Side-chain swaps in a minibinder against Csm2

The target was the CRISPR system Cms protein Csm2, from Planctomycetota.

Target sequence: MSQPYRSGGSRGGGPPHGGSRPGGPPTPRPANPANSLFDVTKPDAELYDDLAEKQADVFVSDKIASSQLRRFFSEIKDLYRRFNSLTKANSTGDDEAIYKSHIEPQFRMMRSKIAYTVGRASNVKVPYAFADFLSLGISKVRSAKDFRRFVLHFEAVVGFMYGKDALSK

Starting binder: QHFSSEEENIIEFVSLMLPDEQAREFVEALRRARSSGLSASEVLKEFFREHGSDIEPFFFFAFFRRLRR

Structure prediction before any mutation:
Amino acid sequence: MSQPYRSGGSRGGGPPHGGSRPGGPPTPRPANPANSLFDVTKPDAELYDDLAEKQADVFVSDKIASSQLRRFFSEIKDLYRRFNSLTKANSTGDDEAIYKSHIEPQFRMMRSKIAYTVGRASNVKVPYAFADFLSLGISKVRSAKDFRRFVLHFEAVVGFMYGKDALSK
Amino acid sequence: QHFSSEEENIIEFVSLMLPDEQAREFVEALRRARSSGLSASEVLKEFFREHGSDIEPFFFFAFFRRLRR
């Protein structure tokens, strides 16, 4: 007695899962909102002082390697310099249009770069708290104005991190 | 010839915040200041004052606030 057909659905017929791969990077953990204090509704004075200091305090218990901080901070500073150069060349320009077309795609792409770095087995540490700070902070930026404010906030955070010795070698 | 831990920490900070040419100039100013007895923080304050900066001064104040603790 032979079977009339073979059930092939259990092996090759399932839908693909775009975010799941054998041997690939692990699935990122859900971001923890408590790790990102950046808040677009706060005044600049608070953003660049008290909030930045509190953000650096979050990083003291699980320090990022200085090489990884340099990597992510330098990429953001490069975007900021490019943005300022483009807006200066277009002195009457629409800063928002410049941000949306030339800066935002690469800025938001950093979220996937951060997730990839955290998900790897690595000799060089990127703590979850720092990854959450960047990923959630980037997601909160929806305008050219808030892009500038995030960069200045991040600069202040880095200043406090060096002052608090919140980096590993 | 070698920098102390405090000096290396400040050099790393400056290298992150300033363009490479200005960071190099700071390191040279730090070397020159060794004969004058200035601390690395004092050299950085003087460097900022002498060169004027497009950099927002509040992150230098944040850095110096913590060093004075």

All structures, and all judgments of whether a swap strengthened, weakened or preserved binding, were computed rather than measured.

In comparison to the starting design, the first incumbent, the mutant carrying Phe59→Met showed essentially no change in predicted affinity. Both side chains lay against target Glu155, so that contact did not appear to need an aromatic ring. Phe59 was kept.

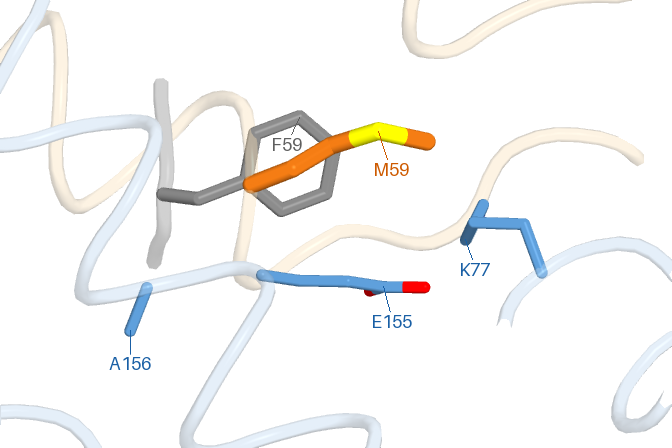
Binder Phe59→Met near target Lys77, Glu155 and Ala156, with the old side chain gray, the new one orange and target residues blue. In every panel, a dashed line is a polar contact in that particular model; some don't hold up in repeat predictions, and the text doesn't count them.

Arg66→Lys had a neutral influence on modelled binding and was not adopted. Arginine had formed a salt bridge with target Glu53 and touched Gly163 and the like-charged Lys164. Lysine retained only the Gly163 contact, perhaps shedding attraction and repulsion in equal measure.

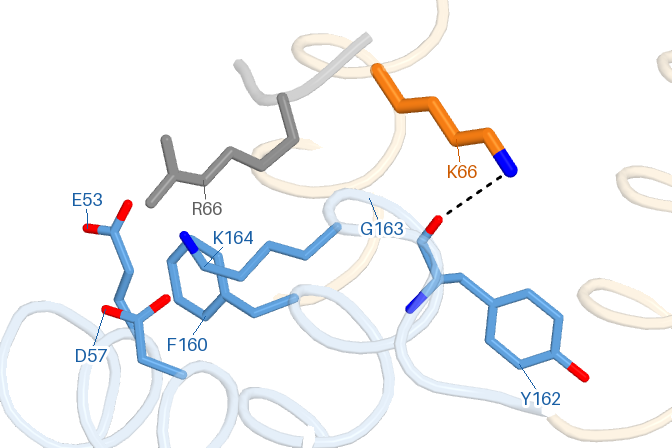
Binder Arg66→Lys near target Glu53, Gly163 and Lys164.

As for Glu12→Leu/Phe13→Gln, the binder was predicted to bind worse, and the pair was dropped. Both original residues, in the first helix, had rested on target Tyr162, with Phe13 also covering Gly159. The mutant could not be placed reliably, and either swap might have disturbed that patch.

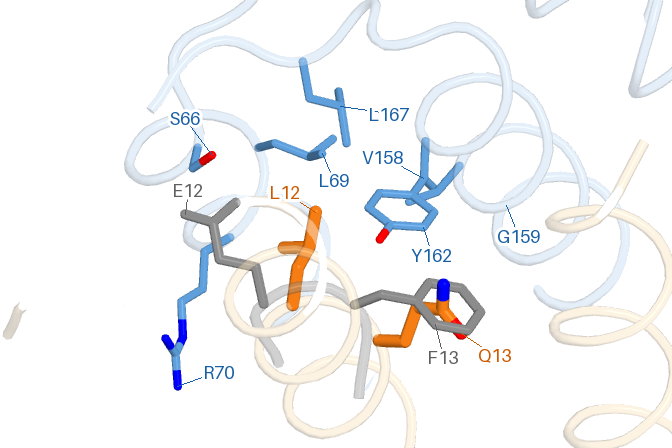
Binder Glu12→Leu/Phe13→Gln near target Arg70, Gly159 and Tyr162.

Computed affinity following Phe58→Thr/Arg66→Ala increased greatly, making this mutant the incumbent. In the fourth helix, Thr58 kept contact with target Tyr48 and Ala156 but left Leu152. Ala66 gave up the Glu53 salt bridge, removed a positive charge beside Lys164, and fitted against Phe160, Gly163 and Lys164. Smaller side chains may have let the helix sit closer, though neither swap was tested alone.

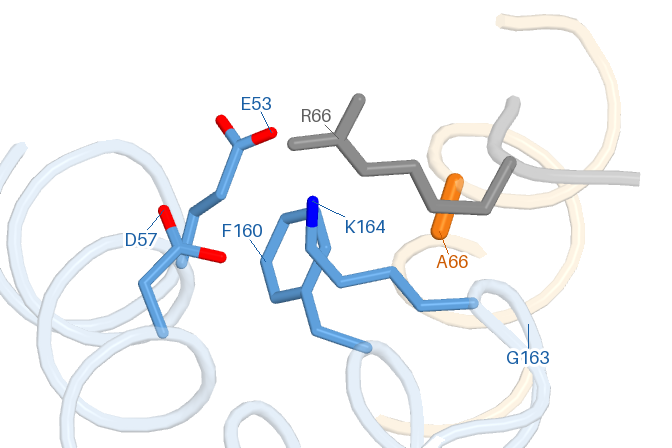
Binder Arg66→Ala near target Glu53, Phe160, Gly163 and Lys164.

Relative to the incumbent, the mutant carrying Asn9→His showed a predicted gain in affinity and replaced it. Asparagine had hydrogen-bonded to target Lys169 and the backbone of Tyr162. Histidine kept the backbone bond, traded the other for one to the Ala166 backbone, and lay against all three residues and Asp165. Binder Phe63 and Leu67 also reached target Ala166 and Leu167, respectively. A ring able both to pack and to hydrogen-bond seemed to suit this site.

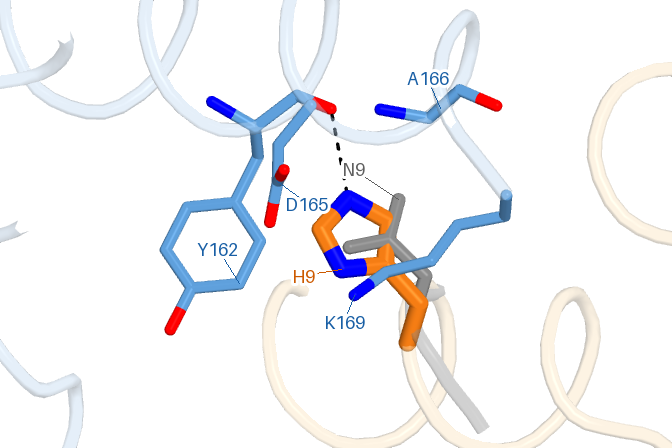
Binder Asn9→His near target Tyr162, Asp165, Ala166 and Lys169.

His9→Ile/Ala62→Phe strongly disfavored modelled binding and was set aside. Isoleucine, whose side chain cannot hydrogen-bond, touched only target Tyr162. Ala62 had nestled against target Ala156, Gly159 and Phe160, whereas phenylalanine left Gly159 and reached Tyr48 and Asp49. Binder Thr58 also lost its contacts. Missing hydrogen bonds, a ring wedging the helices apart, or both could have been responsible.

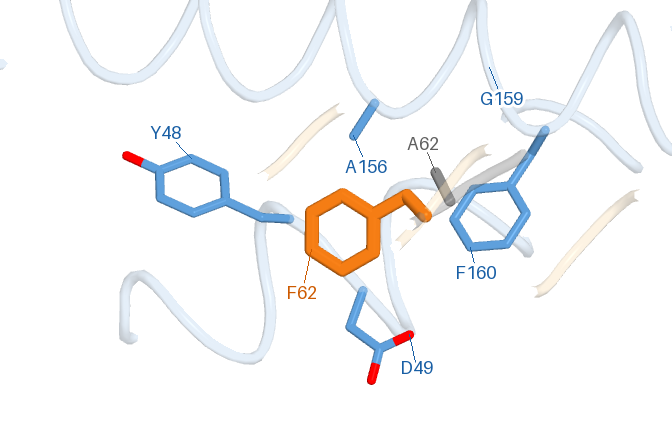
Binder Ala62→Phe near target Tyr48, Asp49, Ala156, Gly159 and Phe160.

With Leu18→Trp/Phe63→Ser, the binder was expected to bind far worse, and the incumbent stood. The loop residue Leu18 had only grazed target Arg81, but Phe63 had covered Gly159, Tyr162, Gly163 and Ala166. No dependable arrangement emerged for the mutant. Glycines leave a helix backbone exposed to a broad ring, which serine could hardly replace, although the tryptophan may have contributed.

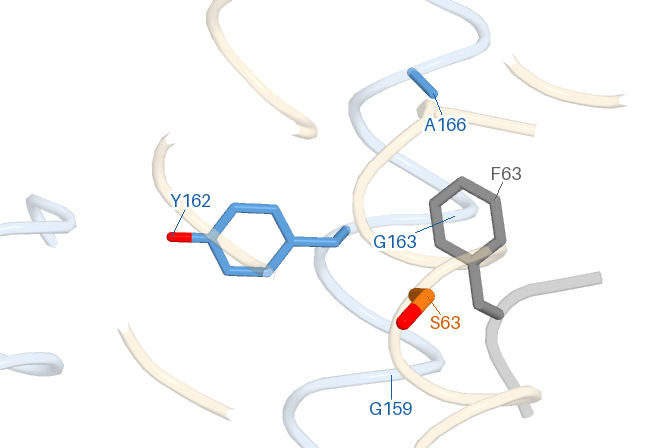
Binder Phe63→Ser, laid onto the earlier design's pose, near target Gly159, Tyr162, Gly163 and Ala166.

Predicted affinity after Ala62→Gln/Leu67→Arg decreased, so neither swap was retained. Gln62 preserved alanine's contacts and added a hydrogen bond to the backbone of target Tyr48, while Arg67 touched Gly163 instead of Leu167. Binder His9 lost its packing against target Ala166 and Lys169, and binder Glu56 left Leu152. The added bond apparently did not make up for these losses.

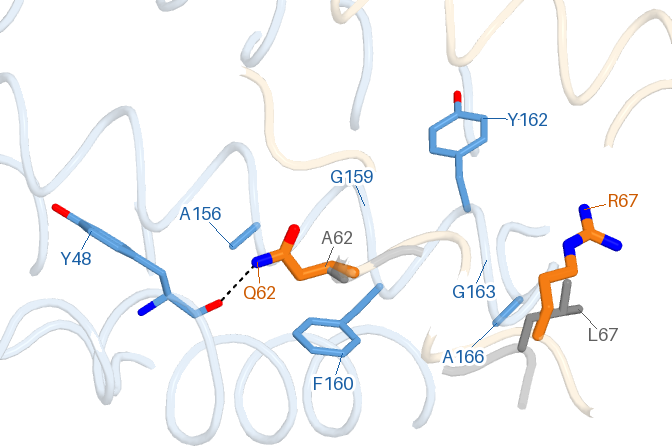
Binder Ala62→Gln/Leu67→Arg near target Tyr48, Ala156, Phe160 and Gly163.

Against the incumbent, the mutant bearing Thr58→Val/Ala66→Arg showed a large loss of computed affinity and was discarded. Its placement was uncertain, leaving the new contacts unknown. Valine resembled in shape the threonine that had met target Tyr48 and Ala156, so suspicion fell more on restoring a long cation beside Lys164, though losing the hydroxyl could also have mattered.

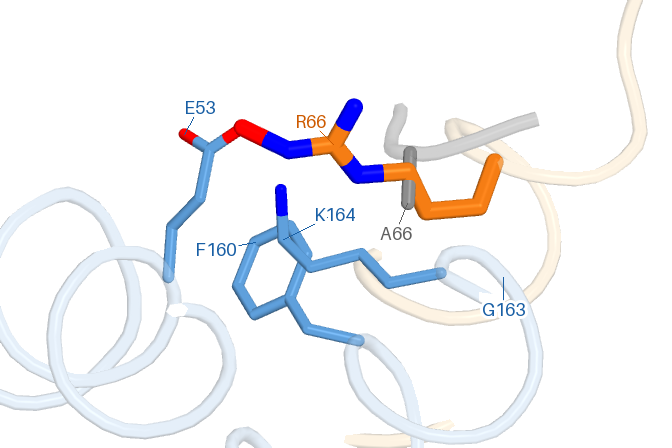
Binder Ala66→Arg near target Glu53, Phe160, Gly163 and Lys164.

Glu8→Lys was neutral for predicted binding, and Glu8 stayed. Neither side chain made lasting contact with the target, which probably explained why even a charge reversal was tolerated.

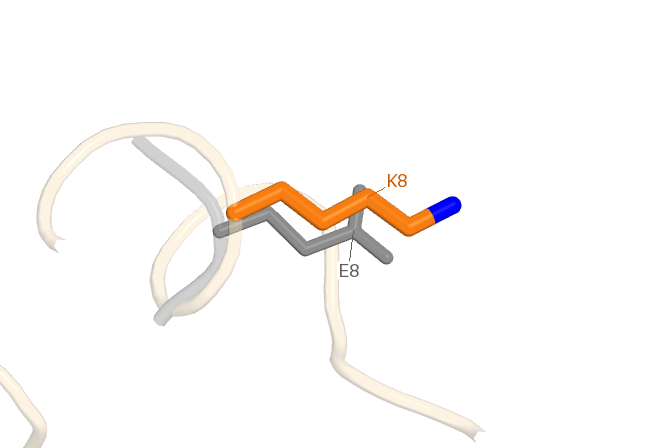
Binder Glu8→Lys, with no target residue close enough to be drawn.

In the case of Ala62→Ser/Arg69→Glu, the binder ended up with weaker modelled binding and was passed over. Serine kept alanine's contacts and hydrogen-bonded to the backbone of target Ala156. At the binder's C-terminus, Arg69 had paired with target Glu53, whereas glutamate met that residue as a like charge and paired with Lys164. Binder His9, Phe63 and Leu67 lost contacts at target Ala166 and Leu167, suggesting that the new polar bonds came at the expense of fit.

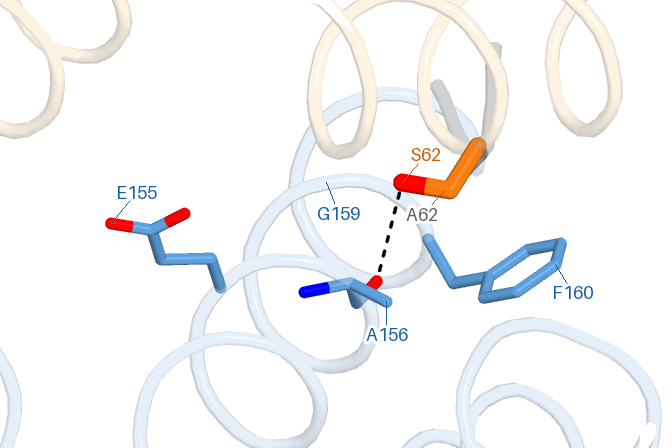
Binder Ala62→Ser near target Ala156, Gly159 and Phe160.

Affinity following Phe63→Lys was predicted to fall steeply, and phenylalanine remained. The mutant had no trustworthy docked structure. This lone swap supported the inference that the surface around target Gly159, Tyr162 and Gly163 needed a broad nonpolar partner, which neither lysine nor the earlier serine supplied.

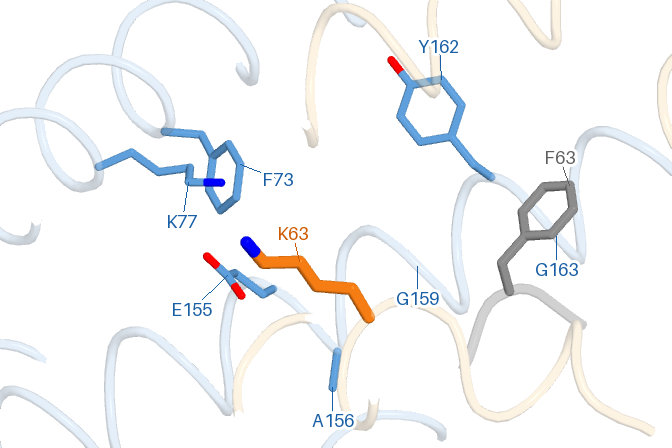
Binder Phe63→Lys, laid onto the earlier design's pose, near target Gly159, Tyr162 and Gly163.

Compared with the incumbent, the mutant carrying Glu12→Tyr/Ala66→Trp showed a large predicted loss of affinity and went no further. Glu12 had lain against target Arg70 and hydrogen-bonded to Tyr162, while Ala66 had sat close to Phe160, Gly163 and Lys164. No convincing complex was obtained. Either ring might have crowded its site, and tyrosine also removed a negative charge.

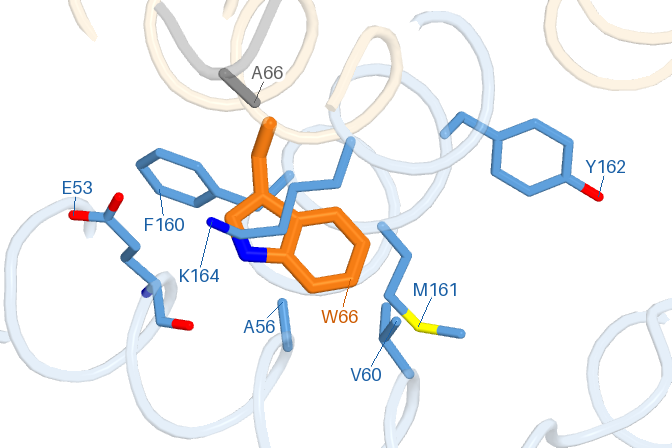
Binder Ala66→Trp, laid onto the earlier design's pose, near target Glu53, Phe160 and Lys164.

Glu6→Leu/Met17→Leu heavily disfavored computed binding and was rejected. Glu6 had no persistent target contact, but Met17 had packed against target Phe73, Glu155 and Val158, with a backbone hydrogen bond to Lys77. The mutant's position was unresolved. Branched leucine may have fitted poorly where flexible methionine had lain, although the swap was not isolated.

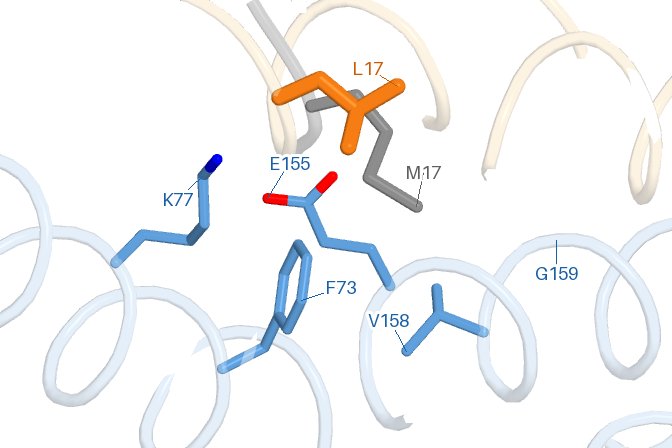
Binder Met17→Leu near target Phe73, Lys77, Glu155 and Val158.

As for Arg69→Ile, the binder was expected to bind much worse, so arginine was kept. Isoleucine could not sustain the salt bridge to target Glu53, and the mutant found no reliable placement. Together with the earlier glutamate mutant, this suggested that a positive charge here helped anchor the incumbent.

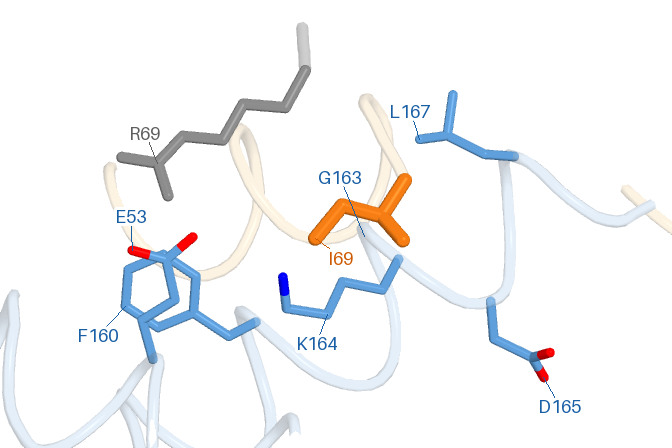
Binder Arg69→Ile, laid onto the earlier design's pose, near target Glu53 and Lys164.

Modelled affinity after Glu12→Gln dropped sharply, and the incumbent held. The new contacts could not be established. Glutamine has nearly glutamate's shape and could still hydrogen-bond to target Tyr162, so the negative charge beside target Arg70 was the likely missing ingredient. The earlier leucine and tyrosine had lacked it too.

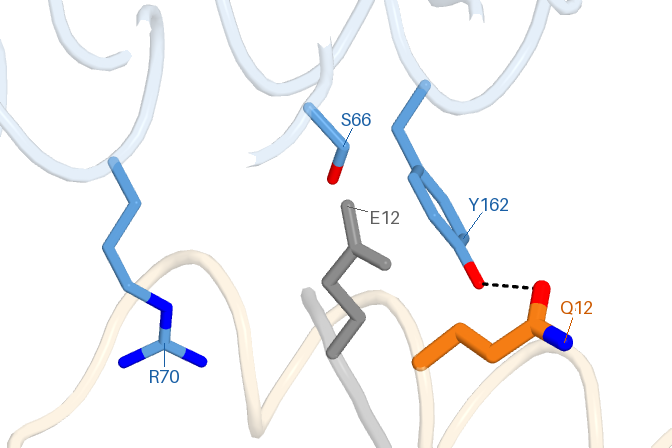
Binder Glu12→Gln near target Ser66, Arg70 and Tyr162.

Relative to the incumbent, the mutant with Gly52→Val/Phe59→Gly showed a large gain in predicted affinity and took its place. Position 52, in the third helix, made no stable target contact before or after. Gly59 only brushed target Glu155, Ala156 and Gly159, where phenylalanine had leaned on Glu155. The binder's Met17 backbone and Pro19 now engaged target Arg81, although His9 left Lys169, Thr58 left Ala156, and Glu56 approached the like-charged Glu155. Removing bulk, which methionine had largely preserved, may have let the binder settle differently, or valine may have steadied its own helix.

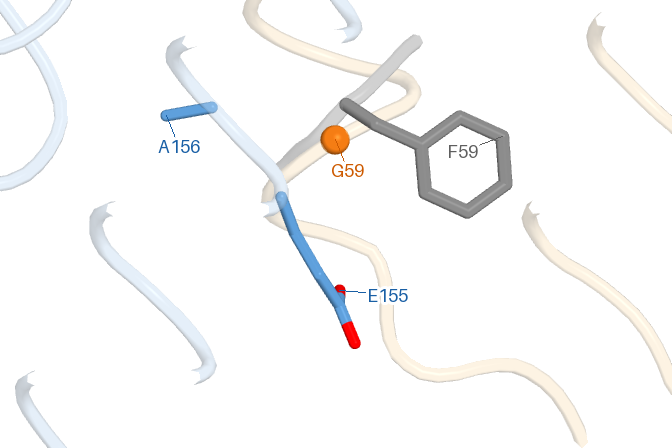
Binder Phe59→Gly near target Glu155 and Ala156.

Gln1→His/Glu6→Leu left computed binding about the same and was not carried forward. Position 1 stayed clear of the target, while Leu6 gained contacts with target Ala166 and Lys169, and binder His9 regained Lys169. These peripheral contacts seemed to add little. Tolerance of Leu6, albeit in a changed background, pointed to Met17→Leu as the cause of the earlier loss.

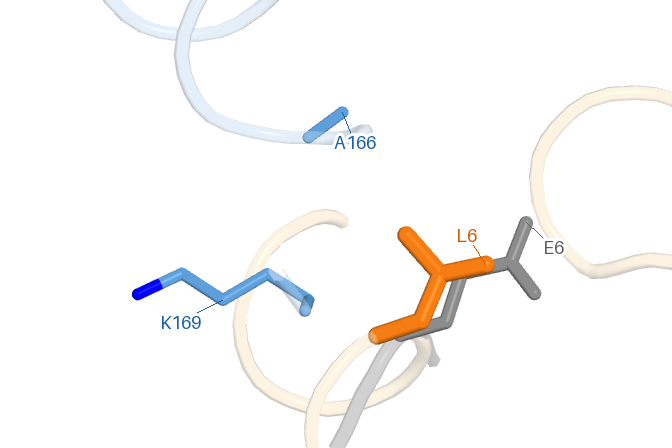
Binder Glu6→Leu near target Ala166 and Lys169.

The best design overall carried Asn9→His/Gly52→Val/Phe58→Thr/Phe59→Gly/Arg66→Ala. It was predicted to bind far better than the start, with a confidently modelled interface.

Final binder: QHFSSEEEHIIEFVSLMLPDEQAREFVEALRRARSSGLSASEVLKEFFREHVSDIEPTGFFAFFRALRR

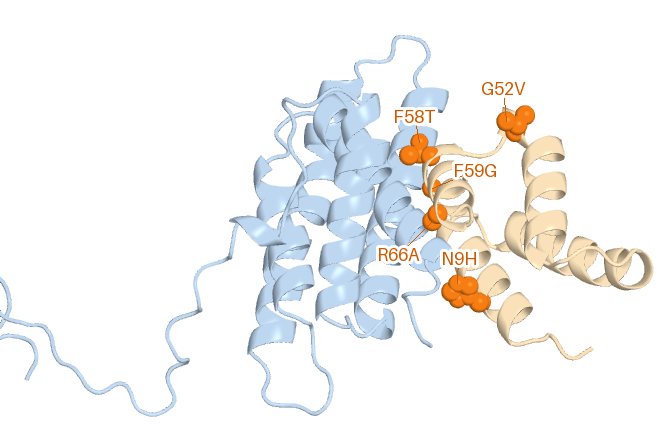
The final complex, with the target pale blue, the binder pale orange and side chains differing from the start as orange spheres.

The predictions favored a binder that surrounded target Tyr162 and covered the neighboring glycines. In the first helix, this meant histidine at position 9 to hydrogen-bond to the target backbone, and glutamate at 12, which in the final model bonded to Tyr162 and formed a salt bridge with Arg70. Nonpolar Phe13, Leu16 and Met17 covered the surface from target Tyr162 to Phe73. In the fourth helix, the predictions favored an aromatic ring at 63 amid small residues at 58, 59, 62 and 66, although the evidence for smallness came from paired swaps. Binder Arg65 paired with target Asp49, and arginine was preferred at 69, even though its salt bridge was not among the final contacts.

The changes to avoid, by these predictions, were neutralizing position 12, making 63 polar, removing the positive charge at 69 and, less certainly, putting leucine at 17 or enlarging 62 or 66. Extra hydrogen bonds at 62 and extra peripheral contacts brought no predicted gain in the mutants that made them.